# Side-chain requirements of a minibinder against a FeoA-like protein

The target is the ferrous iron transporter FeoA-like domain-containing protein of *Helicobacter fennelliae*.

Target sequence: MQTPNTKNTALITLDKCKKNHRYTIASIAIPNESLRERFISMGITKGADFTLLYTSLKNLTYSIQINCSQIALRKNEAKLINVVEKLCPNTIKSSHK

Starting minibinder sequence: SKLAAAQKIMNKVMKKRLKKLLDEADEEEEEEEGSELLIRFRQKADGKKITFEGTVENGKYKDSAKSIAKELNEEVAKELN

Predicted structure:
Amino acid sequence: MQTPNTKNTALITLDKCKKNHRYTIASIAIPNESLRERFISMGITKGADFTLLYTSLKNLTYSIQINCSQIALRKNEAKLINVVEKLCPNTIKSSHK
Amino acid sequence: SKLAAAQKIMNKVMKKRLKKLLDEADEEEEEEEGSELLIRFRQKADGKKITFEGTVENGKYKDSAKSIAKELNEEVAKELN
């Protein structure tokens, strides 16, 4: 299906995500090694799928779900994470993993 | 399944308790350098039991994260373990 809604395949940062939509992490703008290690340990890596669950009162904190984890991030960290929305259902869930 | 049920409990507890913690953190708006809130609550299966581990980078929120994880583990144990 060819929709003109190409923004769903466009690269955005995590702080621009919509609640209850699914995304895949496309890249992370790593400012330093320490942050990279913390992101990796939390499961925040290229190729990870997540859902934005909710945000805090002033939208300074974002809660996402990756696999069986909920992770809360500051907006400054969310801006480092480039994502693409999962729009094409041709890869509908593989719960076999 | 037990895994799915545990996630349902987690989502319920987190929506209530974690959301409240995050809202309180926003109210403080102090610009602490490196004041990061990176918090994760991860489901673990340890043999037959399902438990949750909370990890927080900012020590300011360590006690709160522990309290939330404790409540989550108690609720899961009551319902599933």

All structures and effects on binding described here are computational predictions, not measurements.

## 1. Variant Q7E + K19R + F41L

Q7E + K19R + F41L underperforms the starting design, the initial reference, by a wide margin in silico. In the binder's first helix, Gln7 hydrogen-bonds to target Gln65 and the Cys68 backbone, whereas Glu7 finds no stable partner. Arg19 rests against target Tyr54 as the lysine does, and Leu41, in the first strand, retains the backbone pairing with target Gln70. Position 7 shows the clearest local loss, but the mutations are not tested separately.

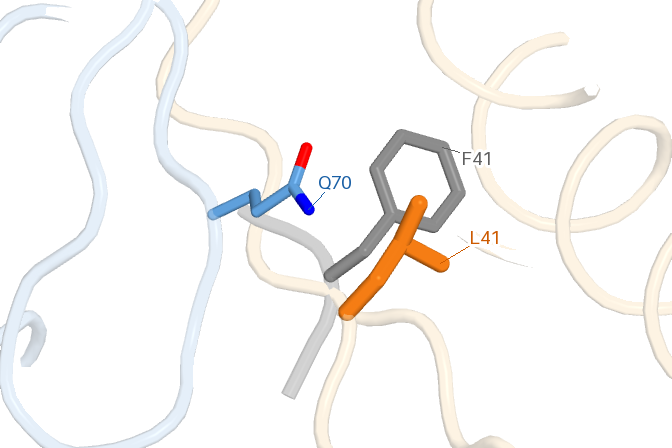
Close-up of F41L and target Gln70, with the old side chain in gray, the new one in orange and target residues in blue. Only one of the repeated predictions is pictured each time, with dashes for its possible hydrogen bonds; only those that persist from model to model count as bonds in the text.

## 2. Variant M14L + E29A

With M14L + E29A, predicted binding is improved, and this variant becomes the reference. Leu14, in the first helix, preserves methionine's packing on target Gln70 and its backbone hydrogen bond to Tyr54. In the following loop, Ala29 gives up the glutamate's salt bridge to target Lys58 and only grazes Leu60 and Arg74. The contacts do not explain the gain, although they suggest that this salt bridge is dispensable.

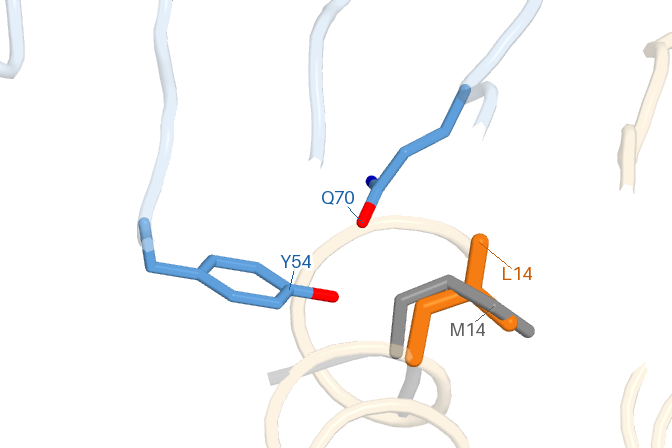
Close-up of M14L with target Tyr54 and Gln70.

## 3. Variant L14Y + D23M + S35W

L14Y + D23M + S35W is strongly disfavored by the calculation, which yields no reliable binding arrangement. In the reference, Leu14 lies against target Gln70, Asp23 hydrogen-bonds to the backbone of target Leu57, and the Ser35 backbone bonds to target Arg74. The new aromatic rings may be hard to accommodate, and methionine cannot reproduce a carboxylate's hydrogen bonding, but no individual cause can be identified.

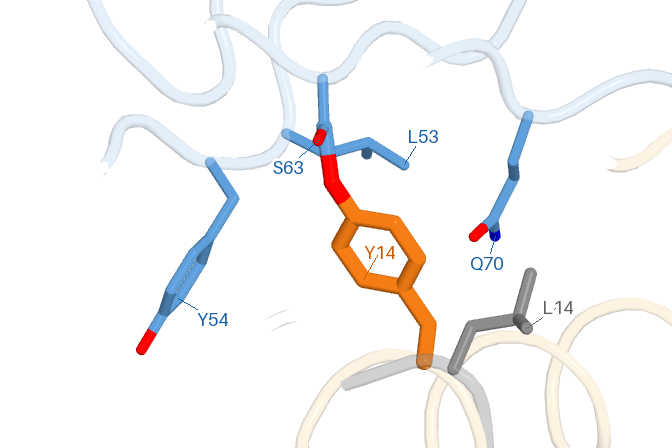
Close-up of L14Y with target Leu53, Tyr54, Ser63 and Gln70.

## 4. Variant D26E

D26E comes out ahead in the prediction and is adopted as the reference. Position 26, late in the first helix, faces the target loop spanning Ser56 to Leu60. Aspartate hydrogen-bonds to Ser56, Thr61 and the backbone of Lys58 and Leu60, and forms a salt bridge with Arg74. Glutamate relinquishes Thr61 and Arg74 but keeps the loop bonds, adding one to the Asn59 backbone and packing against Ser56.

The extra methylene plausibly lets the carboxylate sit in this loop while the helix settles more favorably. Consistent with such a shift, binder Met10 gains packing on target Ser69 and Gln70, while binder Asp23 leaves target Leu57.

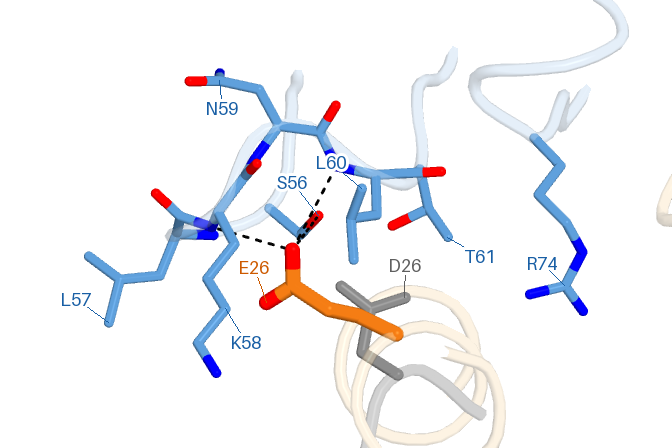
Close-up of D26E with target Ser56 through Thr61 and Arg74.

## 5. Variant L14T + L22F

Predicted binding is much weaker for L14T + L22F. Thr14 adds hydrogen bonds to target Tyr54 and Gln70. Further along the helix, however, Leu22 normally nestles among target Tyr54, Thr61, Tyr62, Ser63 and Ala72, and Phe22 touches only Thr61 and Ala72. A rigid ring may fit this strand surface less well than a branched aliphatic group, though the threonine could also contribute. The reference is retained.

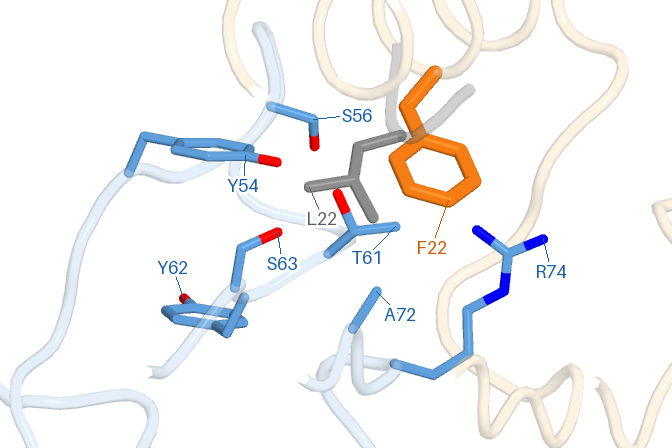
Close-up of L22F with target Tyr54, Ser56, Thr61, Tyr62, Ser63, Ala72 and Arg74.

## 6. Variant F41H

F41H underperforms the reference in silico. Both residues pair with target Gln70 through the backbone alone, so the contacts offer no explanation. One possibility is that the more polar imidazole gives poorer hydrophobic support to the binder's own strand.

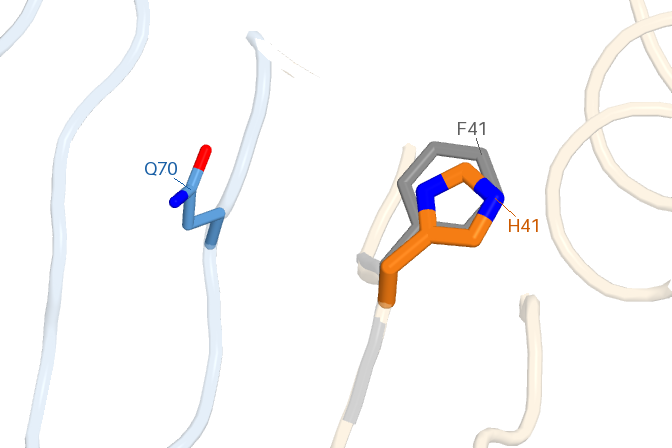
Close-up of F41H with target Gln70.

## 7. Variant D23F + L37Q

D23F + L37Q falls far behind in the prediction, and the binder can no longer be placed with confidence. In the reference, Asp23 hydrogen-bonds to target Tyr54, while Leu37, just before the binder's first strand, packs against target Thr61, Ala72, Leu73 and Arg74. Phenylalanine removes a hydrogen-bonding group, and glutamine puts a polar amide in a closely packed site. Either could be responsible.

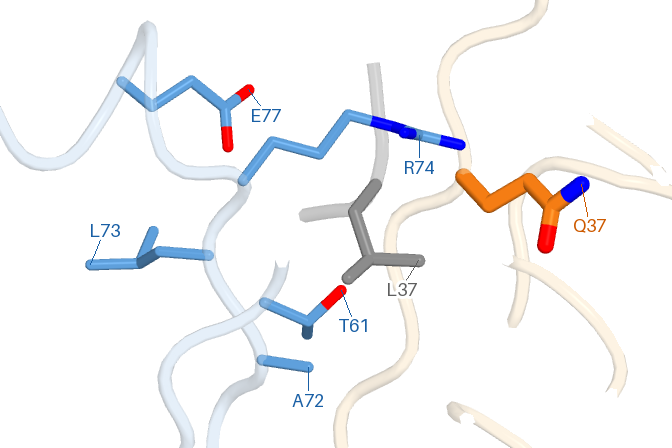
Close-up of L37Q with target Thr61, Ala72, Leu73, Arg74 and Glu77.

## 8. Variant L37V

L37V alone sharply reduces predicted binding. Of the leucine's target partners, valine keeps only Arg74, and the backbone hydrogen bond to Glu77 disappears. Binder Leu22 also loses its hold on target Tyr54 and Tyr62. Hydrophobicity is thus not sufficient at position 37: the shorter, β-branched side chain apparently cannot fill the site, and the neighboring helix packing suffers with it.

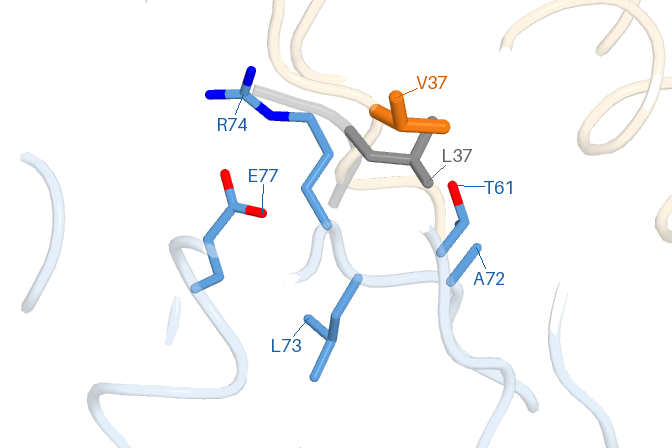
Close-up of L37V with target Thr61, Ala72, Leu73, Arg74 and Glu77.

## 9. Variant S35E

S35E is favored by the calculation and is carried forward. Serine and glutamate at this loop position both bond to target Arg74 through the backbone, and no new salt bridge appears. Nearby, binder Leu38 gains packing on target Arg38 and a backbone bond to Glu77, while binder Glu26 loses its bond to target Asn59. The benefit may be indirect, arising from loop conformation or general attraction to the target's arginines.

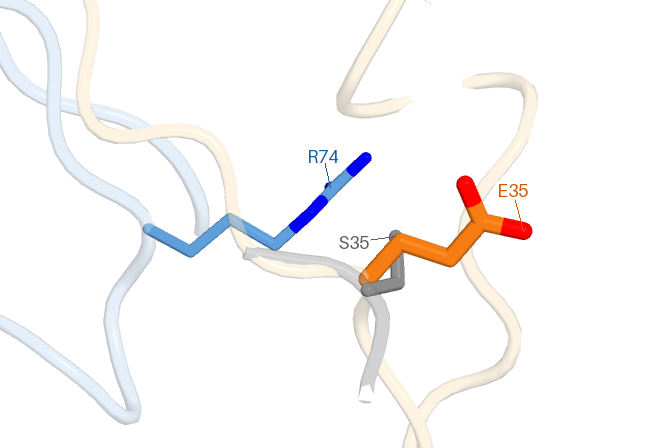
Close-up of S35E with target Arg74.

## 10. Variant Q7E + G34F + L38M

For Q7E + G34F + L38M, predicted binding is greatly reduced. Glu7 bonds to target Gln65 but loses Cys68. Phe34 adds packing on target Thr61 and Arg74, where the loop glycine makes little contact. Met38 still lies against target Phe39 and Met42 but lacks the leucine's backbone pairing with Ala72, and binder Leu22 again loses several partners. The added bulk may displace established contacts, although no mutation can be singled out.

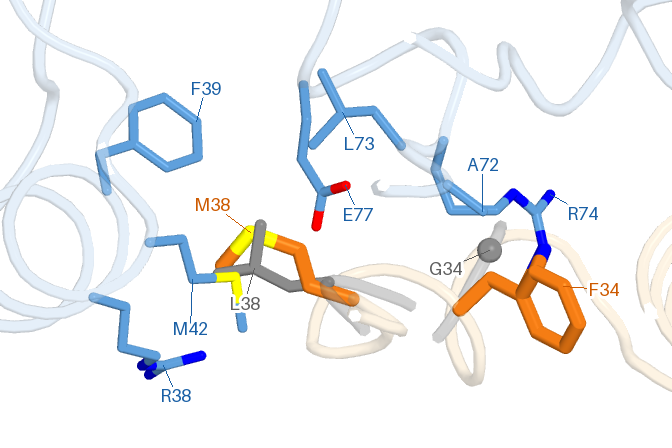
Close-up of L38M and G34F with target Arg38, Phe39, Met42, Ala72, Leu73, Arg74 and Glu77.

## 11. Variant E32G + T55I + E57Y

E32G + T55I + E57Y outperforms the reference in silico and replaces it. Glu32 has no persistent target contact, whereas Gly32 forms a backbone hydrogen bond to target Asn76, perhaps helped by greater loop flexibility. Ile55, in the second strand, offers target Met42 a more hydrophobic partner than threonine does. In the adjoining loop, Glu57 packs only on target Arg38, while Tyr57 spreads across Arg38, Ser41 and Met42 and hydrogen-bonds to Ser41.

Tyrosine seems well matched to this target helix, with a ring for its nonpolar surface and a hydroxyl suited to polar groups. The gain nevertheless belongs to the combination.

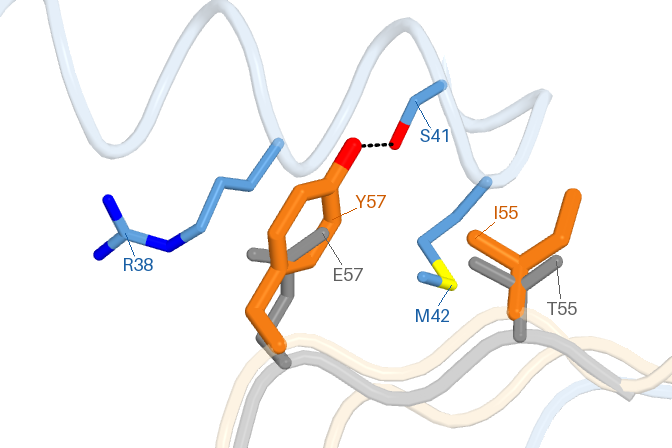
Close-up of E57Y and T55I with target Arg38, Ser41 and Met42.

## 12. Variant N11T

N11T leaves predicted binding essentially unchanged and is not adopted. Asn11, in the first helix, hydrogen-bonds to target Gln70, which the shorter threonine scarcely reaches. Binder Gln7 meanwhile recovers a bond to the target Cys68 backbone. The asparagine's bond therefore seems either minor or readily compensated.

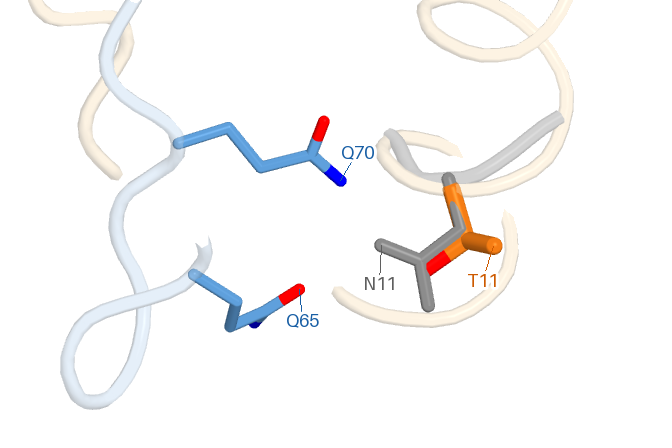
Close-up of N11T with target Gln65 and Gln70.

## 13. Variant L38G + R42T

The calculation heavily disfavors L38G + R42T. Gly38 maintains the backbone pairing with target Ala72 but has no side chain to cover Phe39, Met42 and Glu77, and binder Ile55 also parts from Met42. In the first strand, Thr42 hydrogen-bonds to target Ser69, which the arginine only brushes. Uncovering the hydrophobic patch is the likelier cause, though it is not isolated here.

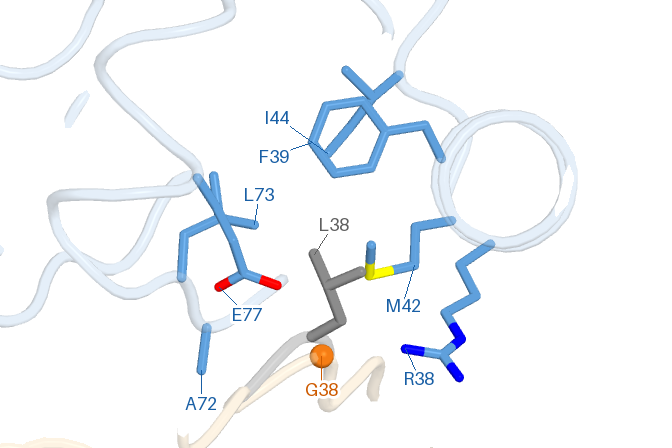
Close-up of L38G with target Arg38, Phe39, Met42, Ile44, Ala72, Leu73 and Glu77.

## 14. Variant F41M

F41M performs on a par with the reference in silico, so phenylalanine stays. The backbone pairing with target Gln70 persists, and binder Gln7 gains a bond to target Gln65. Taken with the histidine result, this suggests that nonpolar character matters more than aromaticity at position 41. Leucine, seen only alongside other mutations, cannot be judged.

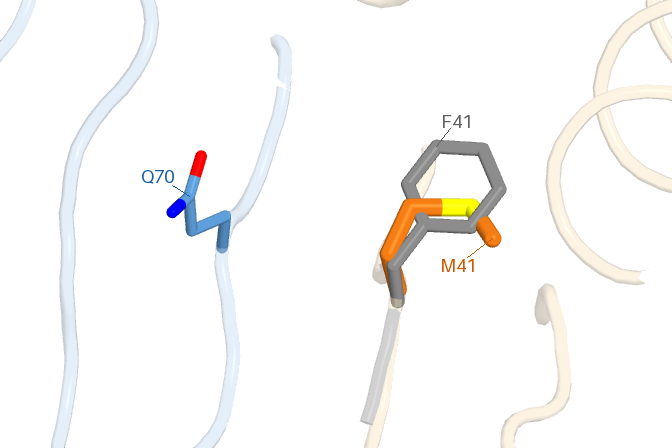
Close-up of F41M with target Gln70.

## 15. Variant L22F + L37F

L22F + L37F comes out far behind in the prediction. Phe37 keeps the leucine's packing partners but loses the backbone bond to target Glu77. Phe22 touches target Ser56, Thr61 and Ala72, abandoning Tyr54, Tyr62 and Ser63, and binder Lys19 and Asp23 also lose contacts with Tyr54. Since both mutated positions converge on Thr61 and Ala72, the larger rings may crowd this area and push the helix aside.

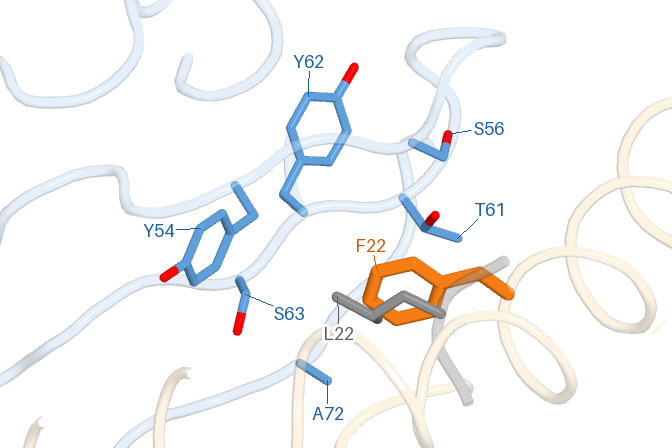
Close-up of L22F with target Tyr54, Ser56, Thr61, Tyr62, Ser63 and Ala72.

## 16. Variant E26I + E36L

E26I + E36L gives markedly weaker predicted binding. Ile26 rests on target Leu57 and Leu60 but cannot supply the glutamate's hydrogen bonds to that loop. In the binder's own loop, Leu36 packs on target Leu35, Arg38 and Glu77, removing a like-charge approach to Glu77 but also the salt bridge with Arg38. Nonpolar contact appears to be a poor exchange for at least one of these carboxylates.

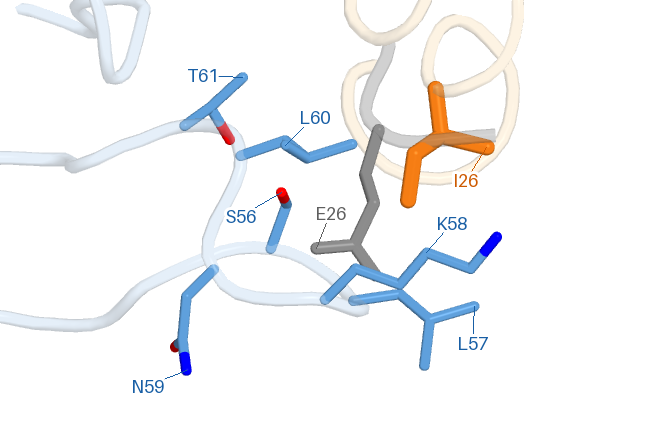
Close-up of E26I with target Ser56 through Thr61.

## 17. Variant L22H + E35P + L38M

L22H + E35P + L38M substantially underperforms in silico. His22 retains the leucine's packing partners and hydrogen-bonds to target Thr61, while Met38 covers target Phe39 and Met42 but again lacks the backbone pairing with Ala72. Pro35 touches target Thr61 and loses the backbone bond to Arg74, as does binder Ala25. Proline may distort the loop, and burying histidine may carry a desolvation cost, but these effects cannot be separated.

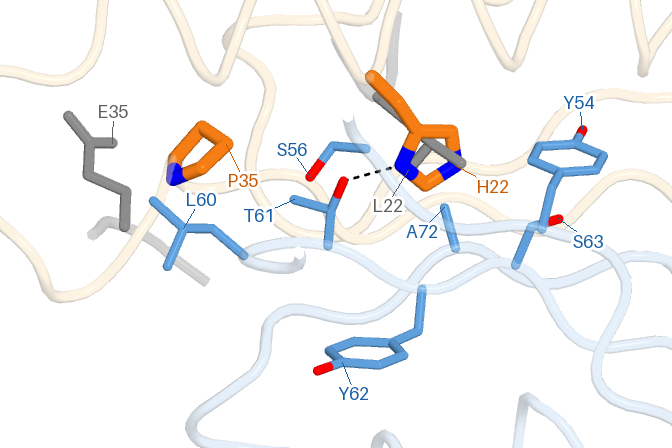
Close-up of L22H and E35P with target Tyr54, Ser56, Leu60, Thr61, Tyr62, Ser63 and Ala72.

## 18. Variant E26D

The reversion E26D reduces predicted binding by a large margin. Aspartate regains the hydrogen bond to target Thr61 and the salt bridge with Arg74, but loses Ser56 packing and the Leu60 backbone bond. Binder Leu22 simultaneously loses its contact with target Tyr54 and its backbone bond to Thr61. Glutamate is thus preferred in both backgrounds, supporting the inference that its length helps seat the helix.

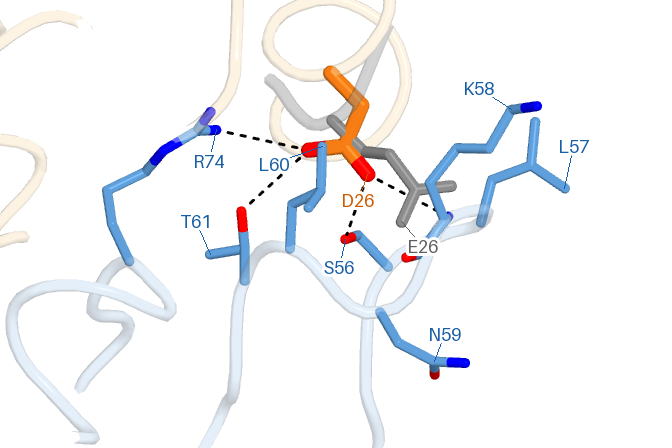
Close-up of E26D with target Ser56 through Thr61 and Arg74.

## The final design and the target's preferences

The best design is variant 11, which carries M14L + D26E + E29A + E32G + S35E + T55I + E57Y. It far outperforms the starting design in silico, and its interface is predicted with confidence.

Final sequence: SKLAAAQKIMNKVLKKRLKKLLDEAEEEAEEGEGEELLIRFRQKADGKKITFEGIVYNGKYKDSAKSIAKELNEEVAKELN

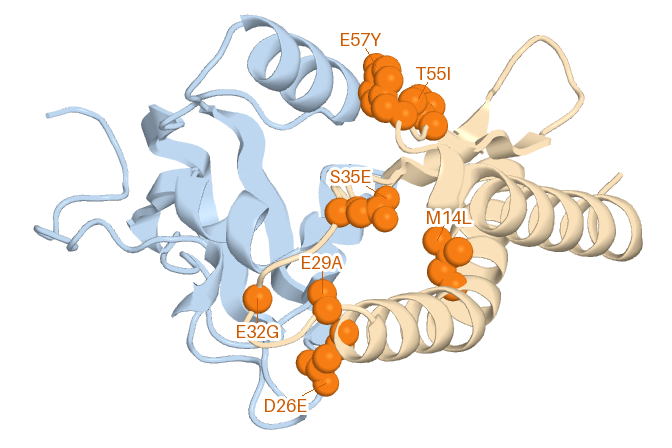
The final complex, with the target in pale blue, the binder in pale orange and side chains that differ from the start as orange spheres.

The predictions favor a binder whose residues 38 to 41 pair through the backbone with the target strand from Gln70 to Ala72, flanked by closely fitted nonpolar side chains. Leucine is preferred at binder position 37, against target Thr61 and Ala72 to Arg74, where even valine is costly. Every variant replacing Leu22, on the target's strand surface, or Leu38, over target Phe39 and Met42, also falls behind, although each includes other mutations. Position 41 accepts phenylalanine or methionine.

Among polar contacts, the clearest computed preference is glutamate at binder position 26, reaching into the target loop from Ser56 to Leu60. Glu35 is favored on its own, Leu14 with Ala29 as a pair, and Gly32, Ile55 and Tyr57 as a group, the last two covering target Met42. The calculations argue against shortening residues 26 or 37 and against histidine at 41. More tentatively, they disfavor rings at 22, glutamate at 7 and nonpolar replacements for Asp23. An added hydrogen bond or salt bridge is not expected to help if it comes at the expense of the central leucine packing.